Q: The target is an ABM domain-containing protein from Chloroflexota.

Target sequence: MPIYKTARFQVREDAIEIAKVAIETFVATVKAKEPKTLYYTSWQERDGPSRFLHHFAFEDEVAEQFHRETEWVQEFVSILYPTLVSDGVEFIDYIAVATTQR

Starting nanobody: EVQLQASGGGFVQPGGSLRLSCAASGSTSLPSVVGWFRQAPGKEREFVSAIFGLLVGGSYYADSVKGRFTISRDNSKNTVYLQMNSLRAEDTATYYCAPLAAYYNPDNYDYWGQGTQVTVSS

Computed backbone of the complex, before any changes:
Amino acid sequence: MPIYKTARFQVREDAIEIAKVAIETFVATVKAKEPKTLYYTSWQERDGPSRFLHHFAFEDEVAEQFHRETEWVQEFVSILYPTLVSDGVEFIDYIAVATTQR
Amino acid sequence: EVQLQASGGGFVQPGGSLRLSCAASGSTSLPSVVGWFRQAPGKEREFVSAIFGLLVGGSYYADSVKGRFTISRDNSKNTVYLQMNSLRAEDTATYYCAPLAAYYNPDNYDYWGQGTQVTVSS
């Protein structure tokens, strides 16, 4: 059963650009190396450019555990987490209701 | 914390090129994320470039050097390089390499080695 999640966070204003580069390269790495991560999308708020929403999904719990244990996730965390303002990352799990995507 | 050693500086004319090297001391491996920094006399240390170890295509450049400098990593030699092309007088500085943590904690002097001097002058 697929696992659907979001991660919401805010970076320091002076770290927006390095955070975006880290996100872009991380998403490219997930795409190249995680065939069982169904999608991983990052959005930056248009009117609050320091705020980000990641939404992503795994094929099952095994795929999610693999993702969490990879070295590239640990590297991404090591780059991103020091850029965050004090609230950290908010993770929420979801149940799919409907989508226009196949 | 790993202290990294920068080398390869020198005197060069405007428009010239230099390649800097960054290596960990002893048998220590490079950290997964390495940055280049520079400090001109009378100025604060500034970020130049960073390279990520595992994230695909992961490099980042300050706007002032984008398009002229290229950071690269050779894991077989445990070395990060900064290729500096089209050098200008304003690139004159002492150049340092350090782990990413130095970007977030610049006052922790344990990160900073001696650096290497780059002088761009006619």

A: Every structure and binding outcome here is predicted from a model of the interface, not measured.

Q: Numbering each chain sequentially, binder L55 in CDR2 lies against target T25, F26, W72, E75 and F76, and its backbone hydrogen-bonds to E75. Which is predicted to bind more tightly, the L55F mutant or its parent, the starting design?

A: The parent, by a wide margin. The mutant cannot be placed reliably, so its contacts are unknown. A rigid ring may fit poorly where leucine nestles among the target's aromatics.

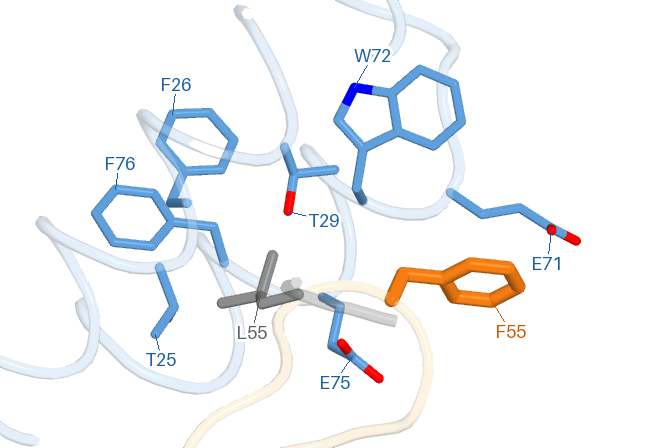
Binder L55F near target F26, W72 and F76, with the old side chain gray, the new one orange and target residues blue. Only one of the repeated predictions is pictured each time, with dashes for its possible hydrogen bonds; the text follows the consensus of the predictions, so the two can differ.

Q: Binder F52, also in CDR2, covers target V21, A22 and I79. Is F52V likely to gain or lose affinity?

A: Likely to lose a great deal. Again no dependable binding mode emerges. Valine is hydrophobic, but probably cannot cover this patch as a broad ring does.

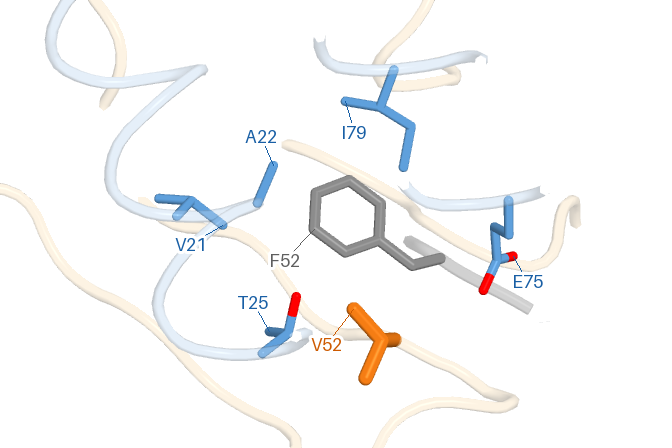
Binder F52V with target V21, A22 and I79.

Q: In CDR3, binder L100 rests on target I79. Does L100A hurt predicted binding?

A: Yes, badly, and the mutant's position on the target is uncertain. A lone methyl group presumably leaves a gap where leucine supplies hydrophobic contact.

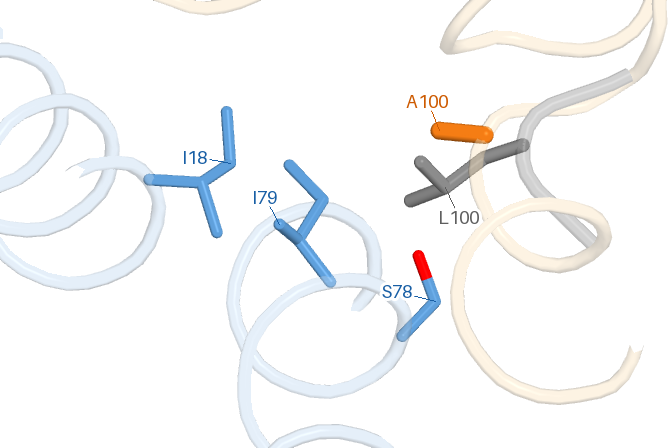
Binder L100A with target I18, S78 and I79.

Q: Binder L54 in CDR2 touches target E71, W72 and E75, with a backbone hydrogen bond to E75. If the parent acquires L54N, which way does binding move?

A: Downward, most likely. N54 keeps the same partners, while binder L55 loses its packing against E75 and binder Y104 picks up target R12, A15 and I18. A polar amide may simply suit the surface of W72 less well than leucine.

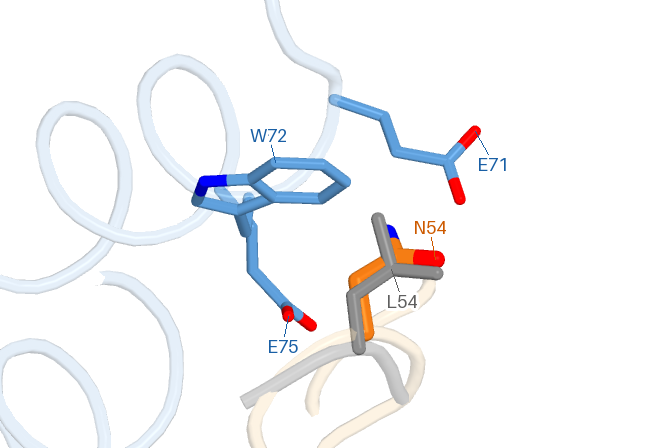
Binder L54N with target E71, W72 and E75.

Q: Binder Y104 in CDR3 sits against target P82 and T83. Is any binding penalty expected from Y104W?

A: None; it is a predicted bonus. W104 keeps both partners and also reaches target R12, D14, A15 and I18. The larger ring system seems to bridge the two stretches of the target. This mutant becomes the parent.

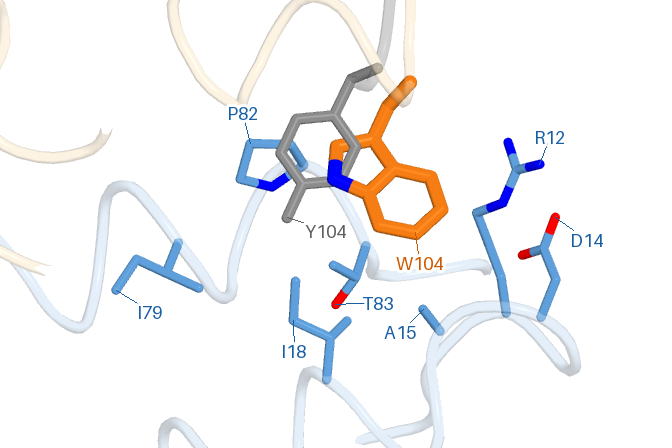
Binder Y104W with target R12, D14, A15, I18, P82 and T83.

Q: In this parent, binder V56 in CDR2 only grazes target T25 and T29. What does V56I do to target engagement?

A: It probably strengthens it. I56 settles against T29 and hydrogen-bonds to it through the backbone. The extra carbon plausibly closes a small gap while preserving valine's branching near the backbone. V56I is carried forward.

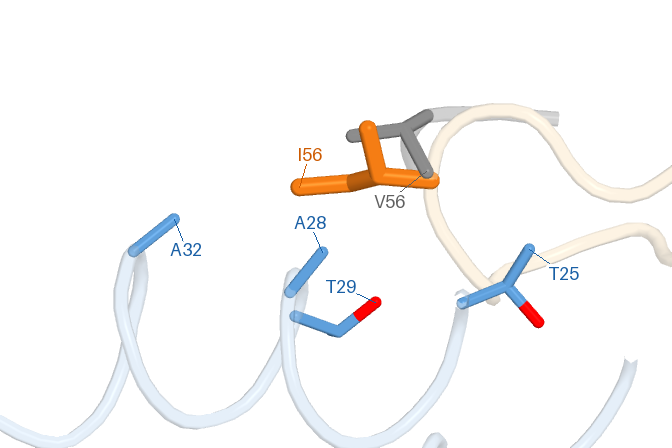
Binder V56I with target T25, A28, T29 and A32.

Q: Binder I56 now has that packing and backbone bond with target T29. Which should bind more tightly, the I56T mutant or the parent?

A: The parent is predicted to be far tighter. T56 keeps the backbone bond and adds another hydrogen bond to T29, but the packing goes, as does the bond from binder S32 to target E75. A polar contact appears to be a poor substitute for hydrophobic contact here.

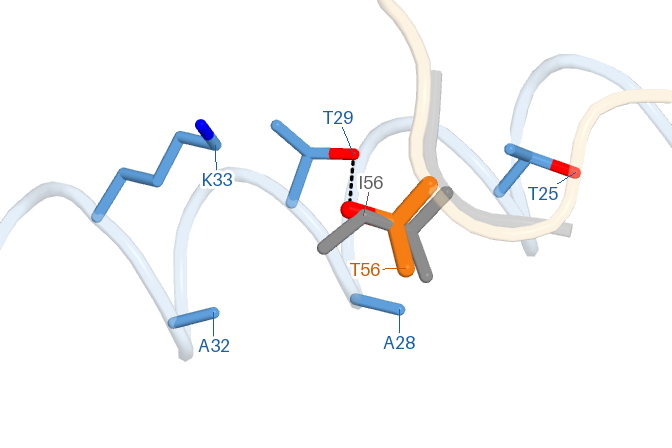
Binder I56T with target T25, T29 and A32.

Q: Binder L55 still meets target T25, F26, W72, E75 and F76. Would L55W gain or lose affinity?

A: It is likely to lose. W55 retains the backbone bond to E75 but lies against E71, W72 and E75, away from T25, F26 and F76. Binder I56 moves onto F26 and W72, binder L54 loses E71 and W72, and binder G53 loses its bond to E75. The ring apparently cannot take leucine's place, so the loop rearranges.

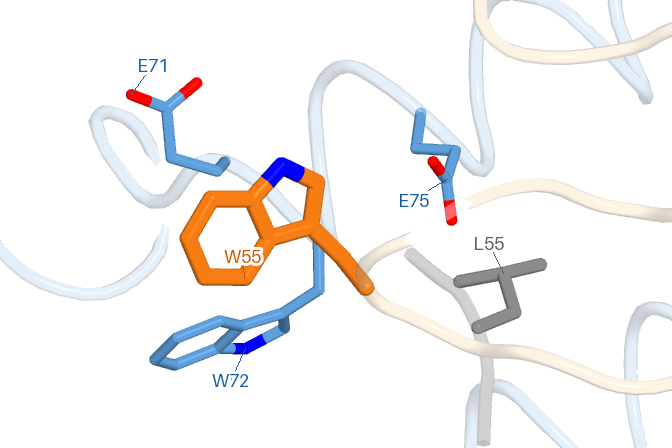
Binder L55W with target E71, W72 and E75, the old binder overlaid on the new pose.

Q: Binder Y103 in CDR3 has no lasting contact with the target. Does Y103L hurt binding?

A: No, it is predicted to help. L103 merely brushes target I18, so the contacts do little to explain the gain. The parent now includes Y103L.

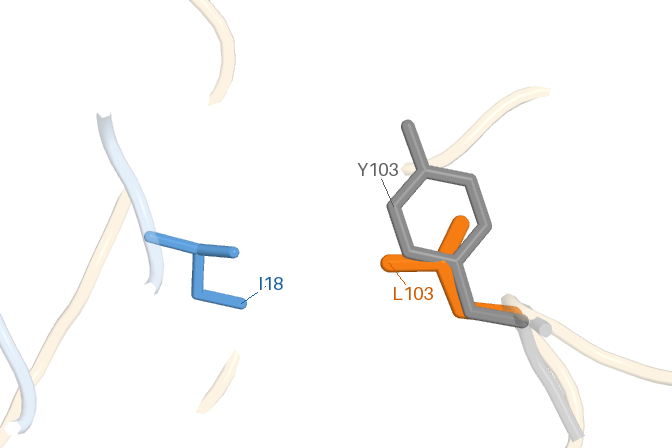
Binder Y103L with target I18.

Q: Binder F52 spans target V21, A22 and I79. Where would binding go with F52I?

A: Sharply downward, most likely. I52 touches the same residues, but target E75 loses its hydrogen bonds to binder S32 and G53 and its contact with binder V33. Binder L55 and I56 also pick up new partners. The ring's shape may help hold the surrounding loops in position.

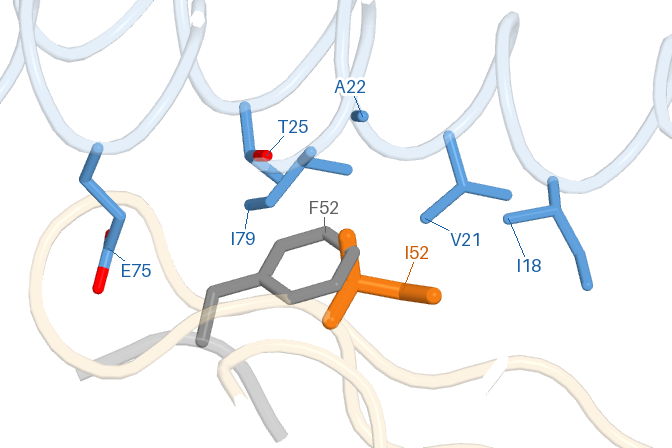
Binder F52I with target V21, A22, E75 and I79.

Q: Binder G53 in CDR2 hydrogen-bonds to target E75 through its backbone. Is there a predicted penalty for G53S?

A: No, the prediction is a gain. S53 keeps that bond, while binder F52 adds target I18 and binder L55 loses target F76. Serine makes no new contact itself, but it may steady the loop by being less flexible than glycine. This is the new parent.

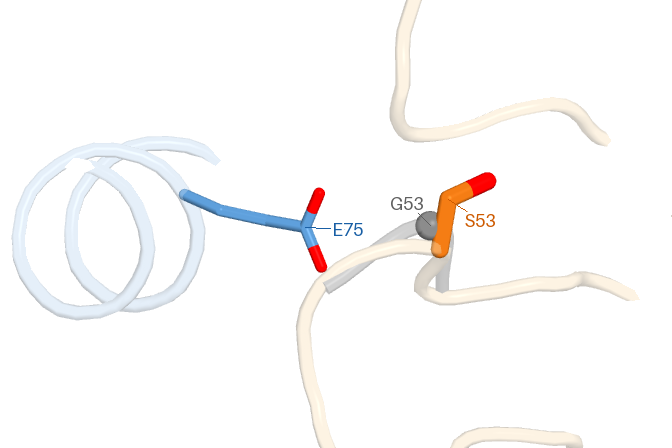
Binder G53S with target E75.

Q: Binder G58 in CDR2 makes only glancing contact with target T25. What follows for engagement from G58R?

A: Probably much weaker engagement. R58 forms a salt bridge with target E24, but binder F52 loses target I18 and binder L54 loses target W72. The loop may need glycine's small size or backbone freedom more than it needs a charge pair.

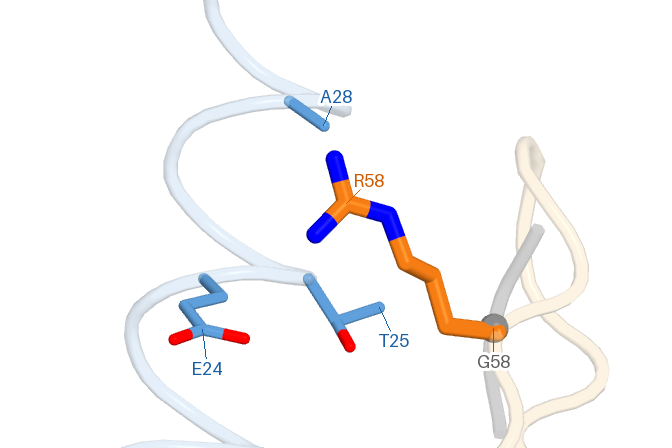
Binder G58R with target E24, T25 and A28, the old binder overlaid on the new pose.

Q: Binder F52 now covers target I18, V21, A22 and I79. Between the F52E mutant and the parent, which is the tighter predicted binder?

A: The parent, by far. E52 hydrogen-bonds to target T25, but of the old partners it keeps only I79, and its charge sits close to target E75. Binder S32 loses its bond to E75, although binder S53 gains one. Repulsion probably compounds the loss of the ring.

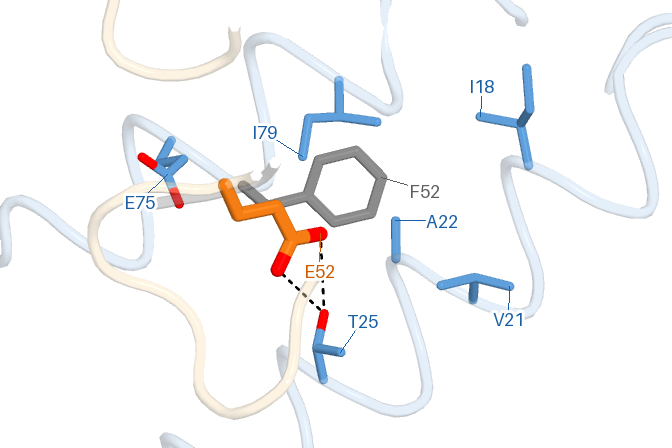
Binder F52E with target T25, E75 and I79.

Q: Binder L55 currently touches target T25, F26 and W72 and keeps its backbone bond to E75. Should L55H gain or lose affinity?

A: A heavy loss is expected, and the model finds no trustworthy placement. Like phenylalanine and tryptophan, histidine is a flat ring that may not fit, and it brings polarity to a largely hydrophobic spot.

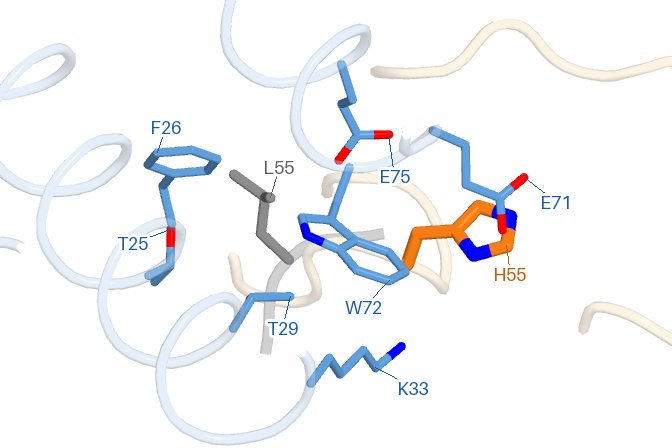
Binder L55H with target T25, F26 and W72, the mutant overlaid on the earlier design's pose.

Q: Binder W104 contacts target R12, A15, I18, P82 and T83. Does W104Y hurt binding in the present parent?

A: Yes, predicted binding drops. Y104 holds only R12 and P82. This agrees with the earlier comparison and suggests that tryptophan's broader surface is what counts.

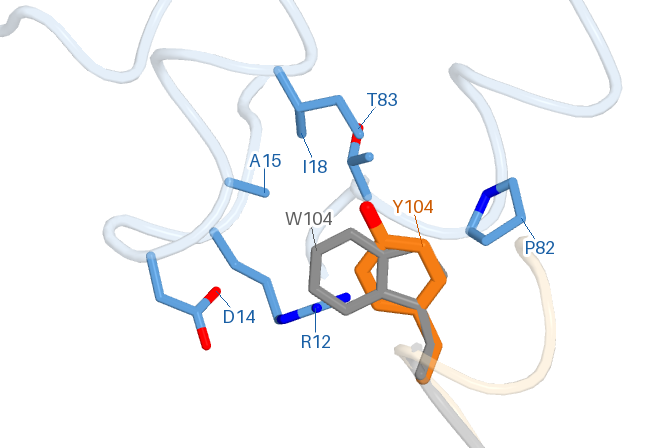
Binder W104Y with target R12, A15, I18, P82 and T83.

Q: Binder I56 leans on target T29 and bonds to it through the backbone. In which direction would I56L move binding?

A: Most likely far downward. L56 keeps both interactions, binder L55 regains packing with target E75 and F76, and binder F52 loses target I18. These changes hardly explain so large a drop. Leucine branches farther from the backbone than isoleucine, which may alter the loop's shape.

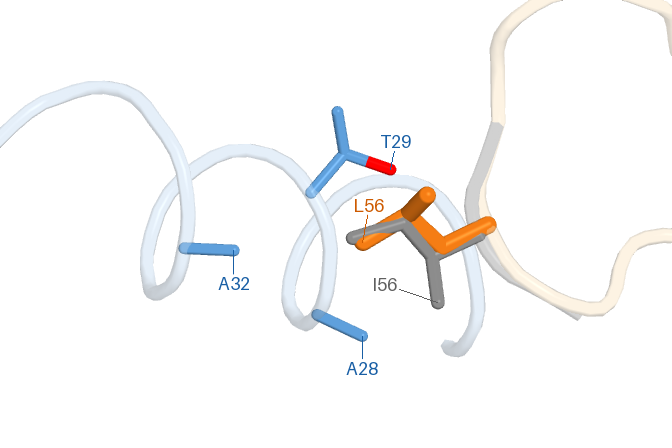
Binder I56L with target A28, T29 and A32.

Q: Binder F52 remains on target I18, V21, A22 and I79. Any predicted penalty from F52P?

A: Yes, a large one. P52 touches only target E75. Binder S53 and L55 gain contacts with E75, but L55 loses target T25, binder Y60 loses target E17, and binder L100 loses target I18. Proline leaves the hydrophobic patch without its ring and may also distort the backbone.

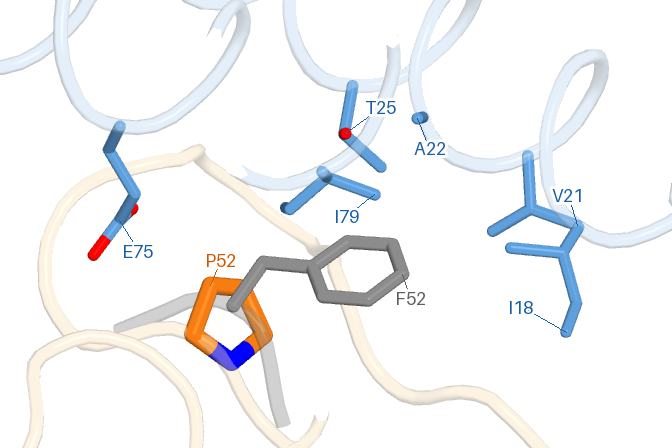
Binder F52P with target I18, V21, A22, E75 and I79.

Q: Which design comes out best overall?

A: The one carrying G53S, V56I, Y103L and Y104W. It is predicted to bind far better than the starting nanobody, and its modelled interface is confident.

Final sequence: EVQLQASGGGFVQPGGSLRLSCAASGSTSLPSVVGWFRQAPGKEREFVSAIFSLLIGGSYYADSVKGRFTISRDNSKNTVYLQMNSLRAEDTATYYCAPLAALWNPDNYDYWGQGTQVTVSS

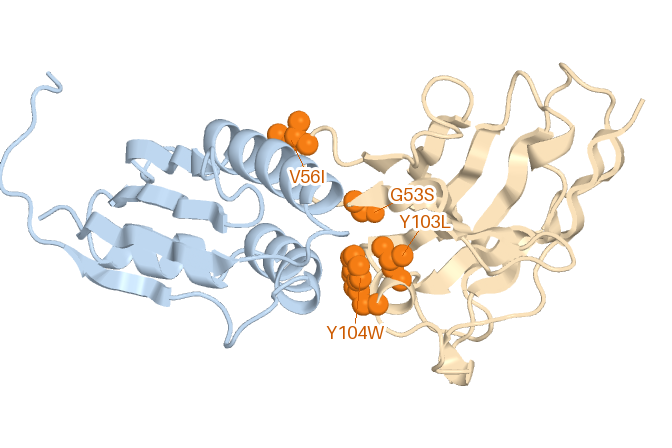
The final complex, with the target pale blue, the binder pale orange and side chains that differ from the start as orange spheres.

Q: What does this target want from a binder?

A: The predictions favor closely fitted hydrophobic side chains on its helices, with hydrogen bonds converging on target E75. Those bonds come from binder S32 and the backbone of binder residues 53 to 55, where serine is preferred to glycine at 53.

In CDR2, the favored residues are phenylalanine at 52 over target I18, V21, A22 and I79, leucine at 54 beside W72, leucine at 55 against T25, F26 and W72, and isoleucine at 56 on T29. In CDR3, they are leucine at 100, which ends up on target I18, leucine at 103 for less clear reasons, and tryptophan at 104, spanning target R12, A15, I18, P82 and T83. Binder V33 and Y60 also line the interface, but no mutant tests them.

The predictions argue against giving up the aromatic ring at 52, placing a ring at 55, shrinking 100, putting polar residues at 54 or 56, or putting arginine at 58. An added hydrogen bond or salt bridge is not expected to pay for disturbed packing here, and even swapping isoleucine for leucine at 56 is predicted to be costly.